Client: What is the target, and where does the antibody sit?

Consultant: It is a winged helix-turn-helix domain-containing protein from Bacteroidales. The site spans helices, strands and adjoining loops. Every structure and effect we discuss is a computed prediction, untested by experiment.

Client: The target sequence is: MDFRTERIRYKYMRNVIYLFKIKKMIEKIGTNAGKVWTLLDEAGTQNVKDLKKSSKLTDKDLYAALGWLAREGKVALVEDGKELFVSLI

The starting antibody Fv is: VH: EVQLVESGGDLVKPGGSLKLSCAASGFKRKNRPMSWVRQTPDKRLEWVATIFGGGGSTYYPDTVKGRFTISRDNAKNTLYLQMSSLKSEDTAMYYCTRPMLSPRNLFIGLAYWGQGTSVTVSS VL: NIMMTQSPSSLAVSAGEKVTMNCKSSQSLLLDQIGKNYLAWYQQKPGQSPKLLIYWASTRASGVPDRFTGSGSGTDFTLTISSVQTEDLAVYYCHQQRYLPTLTFGGGTKLEIK

Predicted structure:
Amino acid sequence: MDFRTERIRYKYMRNVIYLFKIKKMIEKIGTNAGKVWTLLDEAGTQNVKDLKKSSKLTDKDLYAALGWLAREGKVALVEDGKELFVSLI
Amino acid sequence: EVQLVESGGDLVKPGGSLKLSCAASGFKRKNRPMSWVRQTPDKRLEWVATIFGGGGSTYYPDTVKGRFTISRDNAKNTLYLQMSSLKSEDTAMYYCTRPMLSPRNLFIGLAYWGQGTSVTVSS
Amino acid sequence: NIMMTQSPSSLAVSAGEKVTMNCKSSQSLLLDQIGKNYLAWYQQKPGQSPKLLIYWASTRASGVPDRFTGSGSGTDFTLTISSVQTEDLAVYYCHQQRYLPTLTFGGGTKLEIK
């Protein structure tokens, strides 16, 4: 019984599954960012609540997409006290 | 050629109601922010209402909140302002306006204005 | 609530003279994320609708003559007409879009030509 060999195979399989999961998360965020960008290009500046409604994204997915766009320098976030507005830049 | 044309201005008594229309033509993007701005007899400009694109949130200053309703029909390219409980202070020229966005979609001010429609609230 | 104050309320000058008018806001109009002041100037000639003249405090709208110059940052802004022409007879308004959804106009400066 080669316990060390089984343990090495398990770690390898786990690492492969983890890398695939991360790649799919990154692809989803990029796809959602493209969707959000298109909605802002079509309708202009929106508050986040309206953008969530028109995108049909969850809060988590929308903010991840906005973070992606902000990192790319594609959006400005403007707060009016109670609401957050998003504009393309 | 882009154009905004207001209509529906009239003489009404205090407490009355009136609905203004703004026909928009030539704009590629139909579901973008649009506003009503009024000019009172002393020539001051006052913001009255805005409707945003996408989810279509509406906003008003306290002076008209609860009395005025902005709406639009994107299929008809028409913006509306429903006014109720009109006061003498609502006497003004009412303009339909739309912001211009830069090539990078940054706000650059209210670049498109209609000719206005006159509302007079008087006994 | 953001306040916009223009001065003077009116002035009269001869053609060819330099004109300066001011606009103050009660809060900064600079949006740090893009480095732009969300201050616009409008010209309204008698019997006409307002016309966008200057945006981002200092950028001329298309077709606006070089004699019109916007300047300032933060809370203090200036519109200058270097050599006034007779067709410049108008009321000039400043306007802020920094604090969405509120749109706020100054009270206007009436320019008359002697």

How are the residues labelled?

Consultant: Numbering is sequential along each chain. Antibody residues carry VH or VL; all others belong to the target.

Client: Would you expect VH Ser57 to Glu to destabilise the complex?

Consultant: Yes, it is likely greatly destabilised. The serine hydrogen-bonds to Asn47 and Asp50, whereas the variant has no reliable placement. A longer, negative side chain probably crowds this spot and repels Asp50.

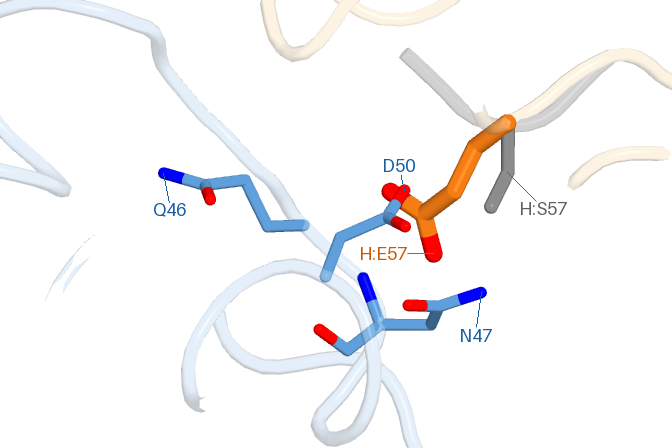
VH Ser57 to Glu, overlaid on the earlier pose near Gln46, Asn47 and Asp50, with the old side chain gray, the new orange and target residues blue. Throughout, dashed lines are the polar contacts of just the one model drawn; only those that persist from model to model count as bonds in the text.

Client: Is VH Phe52 to Val with VH Gly54 to Gln better, worse or a tie?

Consultant: Far worse, as predicted, with no dependable docking. The phenylalanine rests against Phe85, and the glycine skims Ala43, Gln46 and Ser54. Lost packing or added bulk could be responsible.

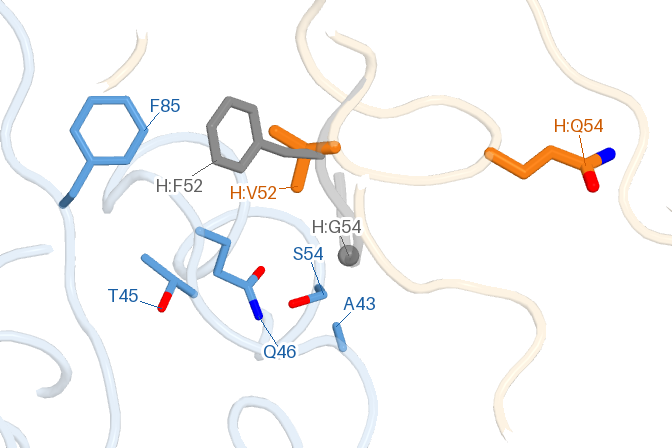
VH Phe52 to Val and VH Gly54 to Gln, with Ala43, Gln46, Ser54 and Phe85.

Client: Do VH Arg32 to Asn, VH Gly53 to Thr and VL Gln33 to Val enhance affinity over the running best?

Consultant: No, predicted affinity is greatly diminished, and the pose is uncertain. The arginine bonds to the backbone of Asp41 and Glu42, and the glutamine to that of Leu77. Shorter replacements may not reach, while threonine adds bulk beside Gln46. These effects cannot be separated.

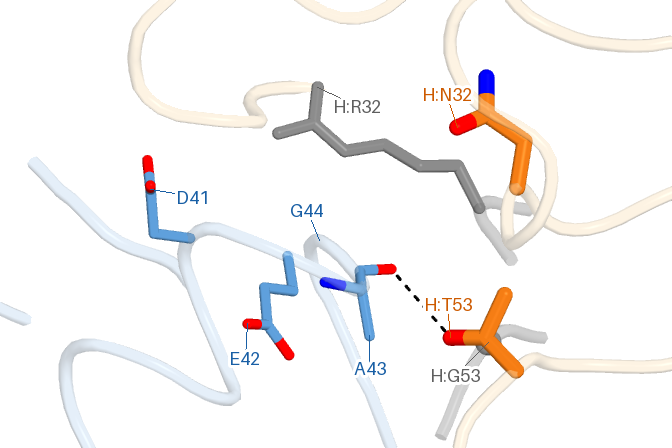
VH Gly53 to Thr and VH Arg32 to Asn, near Asp41, Glu42, Ala43 and Gly44.

Client: Is binding gained or reduced with VH Gly53 to Thr, VH Gly54 to Leu and VH Tyr59 to His?

Consultant: Sharply reduced in the prediction, with no settled arrangement. Both glycines lie close to Ala43 and Gln46, perhaps leaving little room. Histidine may also miss the tyrosine's hydrogen bonds to Asn47 and Glu83.

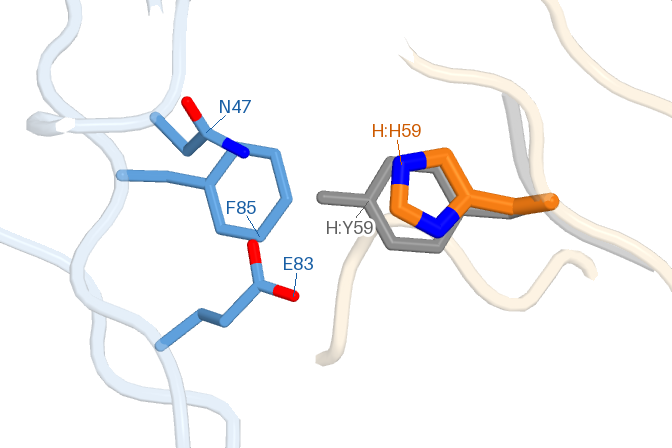
VH Tyr59 to His, overlaid on the earlier pose beside Asn47, Glu83 and Phe85.

Client: Is the effect of VH Arg32 to Thr with VL Leu100 to Arg positive, negative or null?

Consultant: Strongly negative for computed affinity, with no trustworthy pose. Threonine gives up the arginine's reach, and the VL replacement puts a charge where leucine meets Phe85. That hydrophobic contact may suit arginine poorly, though neither change is isolated.

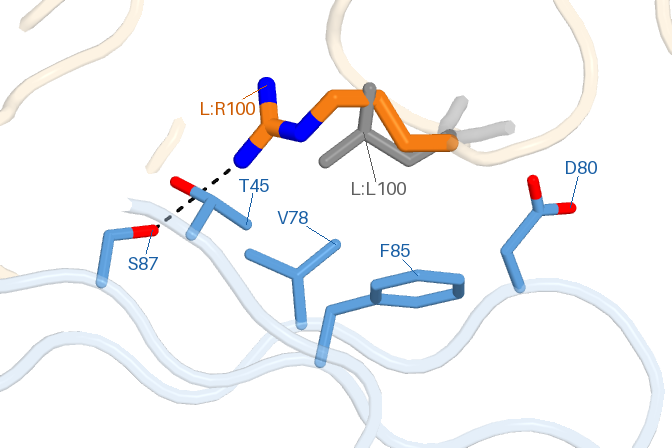
VL Leu100 to Arg among Thr45, Val78, Asp80, Phe85 and Ser87.

Client: Would VL Pro101 to Leu destabilise the complex?

Consultant: No, it is likely stabilised, and this becomes the running best. Leucine keeps proline's contacts with Asp80 and Phe85, reaches Glu83, and hydrogen-bonds to Asp80 through its backbone. Proline lacks the amide hydrogen to donate, which plausibly explains the gain. VL Leu100 also gains a backbone bond to Asp80, and VL Tyr99 settles against that aspartate.

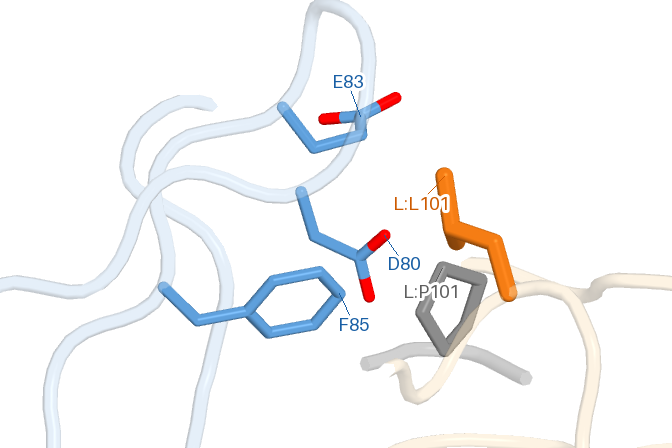
VL Pro101 to Leu beside Asp80, Glu83 and Phe85.

Client: How would you tag VH Gly55 to Val with VH Arg104 to Lys: better, worse or tie?

Consultant: Better in the prediction, so both carry forward. Glycine only grazes Gln46 and Asp50, while valine nestles against Asp50 and Lys53. Lysine keeps the arginine's contact with Ile89. Valine filling spare space is a plausible reason, but it is not tried alone.

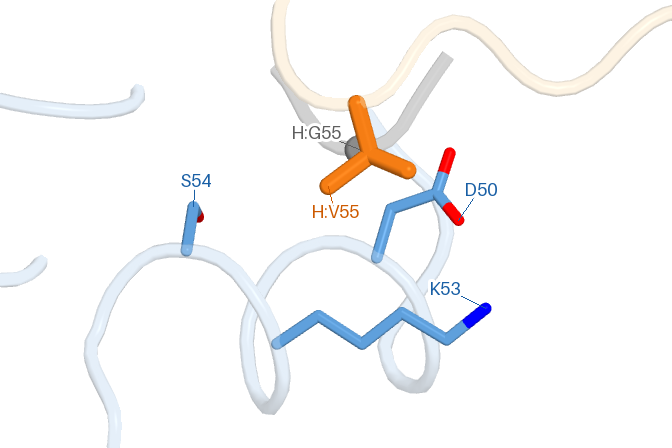
VH Gly55 to Val near Asp50, Lys53 and Ser54.

Client: Does VH Gly53 to Arg with VL Gln33 to Tyr enhance affinity?

Consultant: No, modelled affinity falls steeply, and the docking is unreliable. Arginine may not fit where glycine brushes Ala43 and Gln46. Tyrosine may also disrupt the glutamine's contact with Ala76 and its bond to the Leu77 backbone.

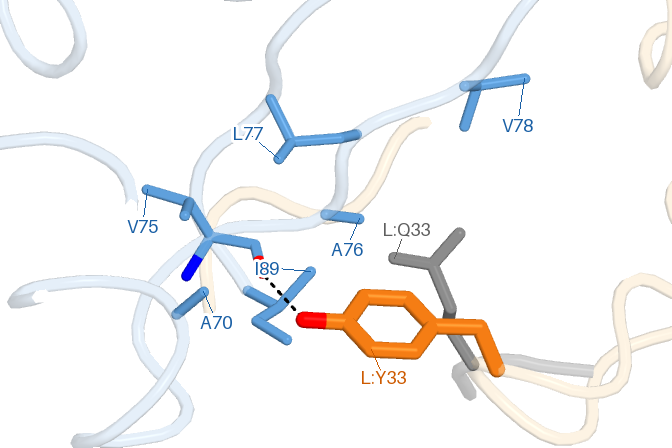
VL Gln33 to Tyr near Val75, Ala76, Leu77 and Val78.

Client: Is binding gained or reduced with VH Phe52 to Tyr and VH Gly53 to Gln?

Consultant: Greatly reduced, the prediction says, with no firm placement. Tyrosine adds a hydroxyl to a ring lying against Thr45 and Phe85. Every design enlarging VH Gly53 has fared badly, suggesting tight space, though always alongside other replacements.

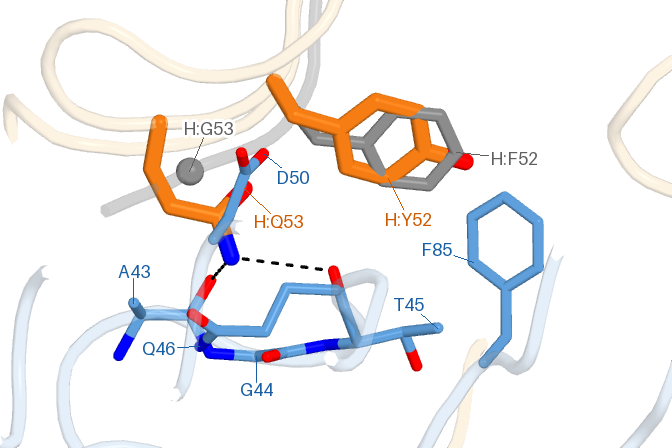
VH Phe52 to Tyr and VH Gly53 to Gln, with Ala43, Thr45, Gln46 and Phe85.

Client: Are VH Asn31 to Met, VH Ser57 to Val and VH Lys104 to Glu together positive, negative or null?

Consultant: Strongly negative for predicted affinity, leaving the pose unresolved. The asparagine hardly meets Glu42 and Ala43, and the lysine touches Ile89. Valine lacks the serine's hydroxyl for bonding to Asn47 and Asp50, a reasonable suspect, although reversing the lysine's charge may also matter.

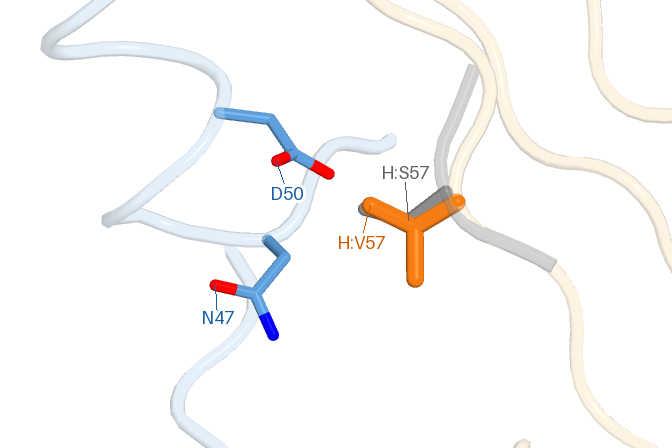
VH Ser57 to Val beside Asn47 and Asp50.

Client: Would you expect VH Tyr59 to Leu to destabilise the complex?

Consultant: Yes, it is likely destabilised. Tyrosine bonds to Asn47 and Glu83 and lies against Glu83 and Phe85; leucine merely grazes Phe85. VH Ser57 also loses its bond to Asn47, and VH Phe52 its contact with Thr45. Both ring and hydroxyl appear useful.

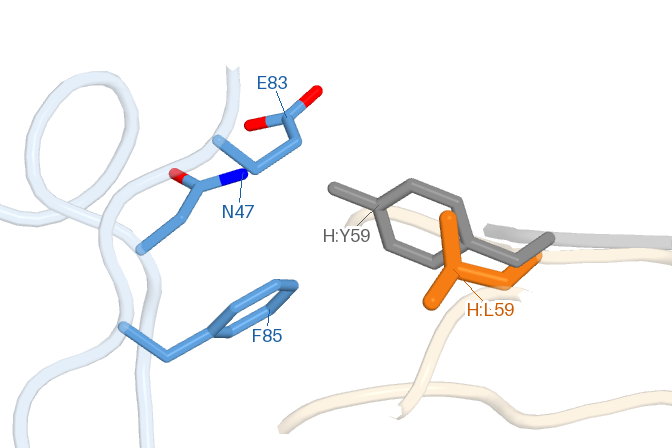
VH Tyr59 to Leu near Asn47, Glu83 and Phe85.

Client: Is VH Arg32 to Tyr better, worse or a tie?

Consultant: A predicted tie, so arginine stays. Its bonds to the Asp41 and Glu42 backbone vanish, and tyrosine only skims Ala43 and Gly44. VH Leu106 loses Ile89, but VH Asn105 gains a bond to the Asp41 backbone, perhaps compensating. The arginine therefore looks dispensable.

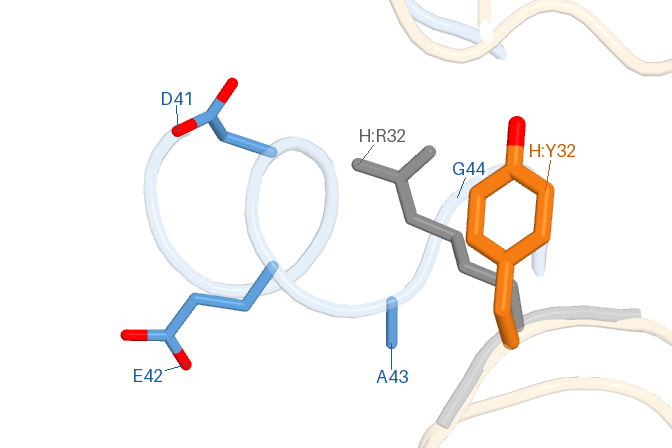
VH Arg32 to Tyr alongside Asp41, Glu42, Ala43 and Gly44.

Client: Does VL Tyr99 to Phe show enhanced affinity?

Consultant: No, computed affinity is comparable, and tyrosine stays. Contact with Asp80 fades, while VH Arg29 picks up contact with Glu42. The hydroxyl seems to contribute little.

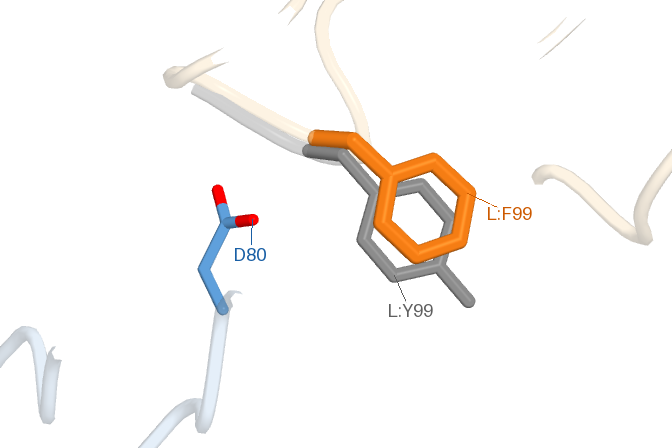
VL Tyr99 to Phe beside Asp80.

Client: Is binding gained or reduced with VH Gly54 to Tyr and VL Ile34 to Thr?

Consultant: Much reduced in the model. Tyrosine finds no lasting contact where glycine skims Ala43 and Gln46, and threonine keeps little of isoleucine's hydrophobic contact with Ile89. VH Phe52 loses Thr45, although VH Asn31 gains Ala43. Either replacement could be responsible.

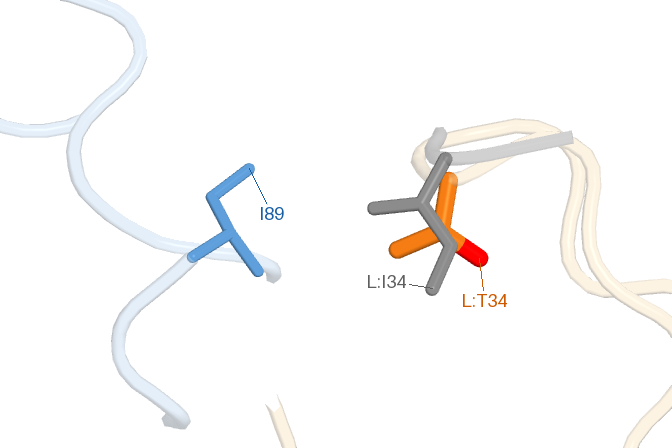
VL Ile34 to Thr beside Ile89.

Client: Is the effect of VH Leu106 to Asn positive, negative or null?

Consultant: Positive for predicted affinity, giving a new running best. Leucine leans on Ile89, whereas asparagine only brushes Thr45, Ser87 and Leu88. VL Gln33 gains a bond to the Val75 backbone, but the local contacts don't explain the improvement.

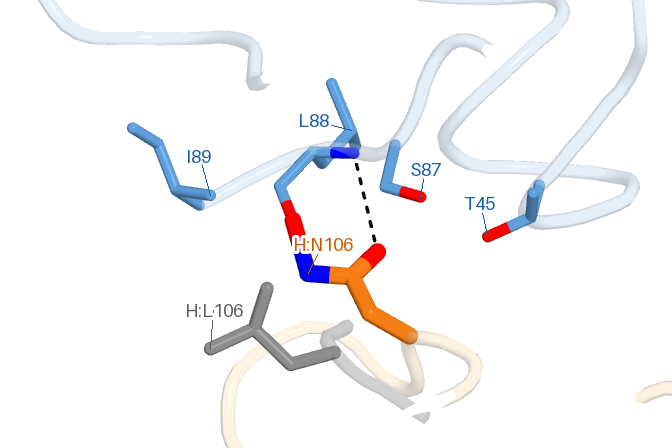
VH Leu106 to Asn among Thr45, Ser87, Leu88 and Ile89.

Client: Would VH Phe52 to Leu, VH Ser102 to Ala and VL Leu100 to Pro destabilise the complex?

Consultant: No, it is likely stabilised, and all three are kept. VH Leu52 trades Thr45 and Phe85 for Gln46 and Asn47, and the VH Gly53 backbone now bonds to Gln46. VL Pro100 gives up a backbone bond to Asp80 but fits against Val78, Asp80 and Phe85. VH position 102 has no lasting contact either way. A closer fit may explain the gain, but no single replacement can take credit.

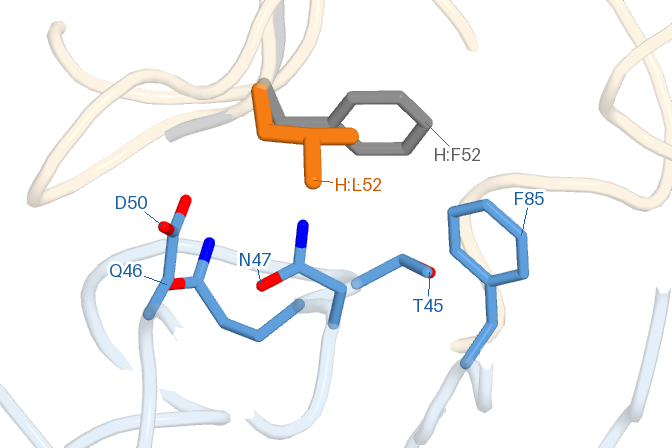
VH Phe52 to Leu among Thr45, Gln46, Asn47, Asp50 and Phe85.

Client: Which design is best overall?

Consultant: That last one, predicted to be far better than the start, with a confidently modelled interface. It carries VH Leu52, VH Val55, VH Ala102, VH Lys104, VH Asn106, VL Pro100 and VL Leu101.

Its sequence is: VH: EVQLVESGGDLVKPGGSLKLSCAASGFKRKNRPMSWVRQTPDKRLEWVATILGGVGSTYYPDTVKGRFTISRDNAKNTLYLQMSSLKSEDTAMYYCTRPMLAPKNNFIGLAYWGQGTSVTVSS VL: NIMMTQSPSSLAVSAGEKVTMNCKSSQSLLLDQIGKNYLAWYQQKPGQSPKLLIYWASTRASGVPDRFTGSGSGTDFTLTISSVQTEDLAVYYCHQQRYPLTLTFGGGTKLEIK

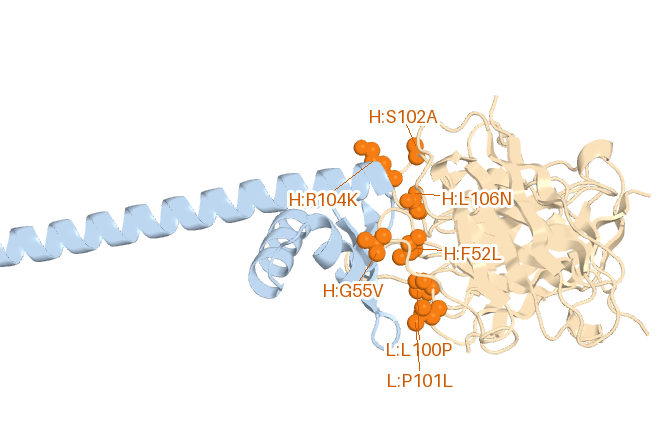
The final complex, target pale blue and binder pale orange, with side chains that differ from the start as orange spheres.

Client: What does this target want from a binder?

Consultant: The predictions favor small or aromatic hydroxyl-bearing side chains around Asn47: VH Ser57 also bonds to Asp50, and VH Tyr59 to Glu83. Around Phe85 they favor nonpolar contact from VL Pro100, VL Leu101 and VH Phe107, with a backbone amide at VL position 101 available for Asp80.

In the final model, compact hydrophobic VH Leu52 and VH Val55 cover Gln46, Asn47, Asp50 and Lys53. Positive VH Arg29 and VH Lys104 form salt bridges with Asp41, while polar VH Asn106 bonds to Thr45. VL Gln33 bonds to the backbone of Val75 and Leu77, and VL Ile34 covers Ala76 and Ile89.

The predictions argue against glutamate at VH position 57 and leucine at VH position 59. They also favor keeping VH Gly53 and VH Gly54 small, though that evidence comes only from combined replacements.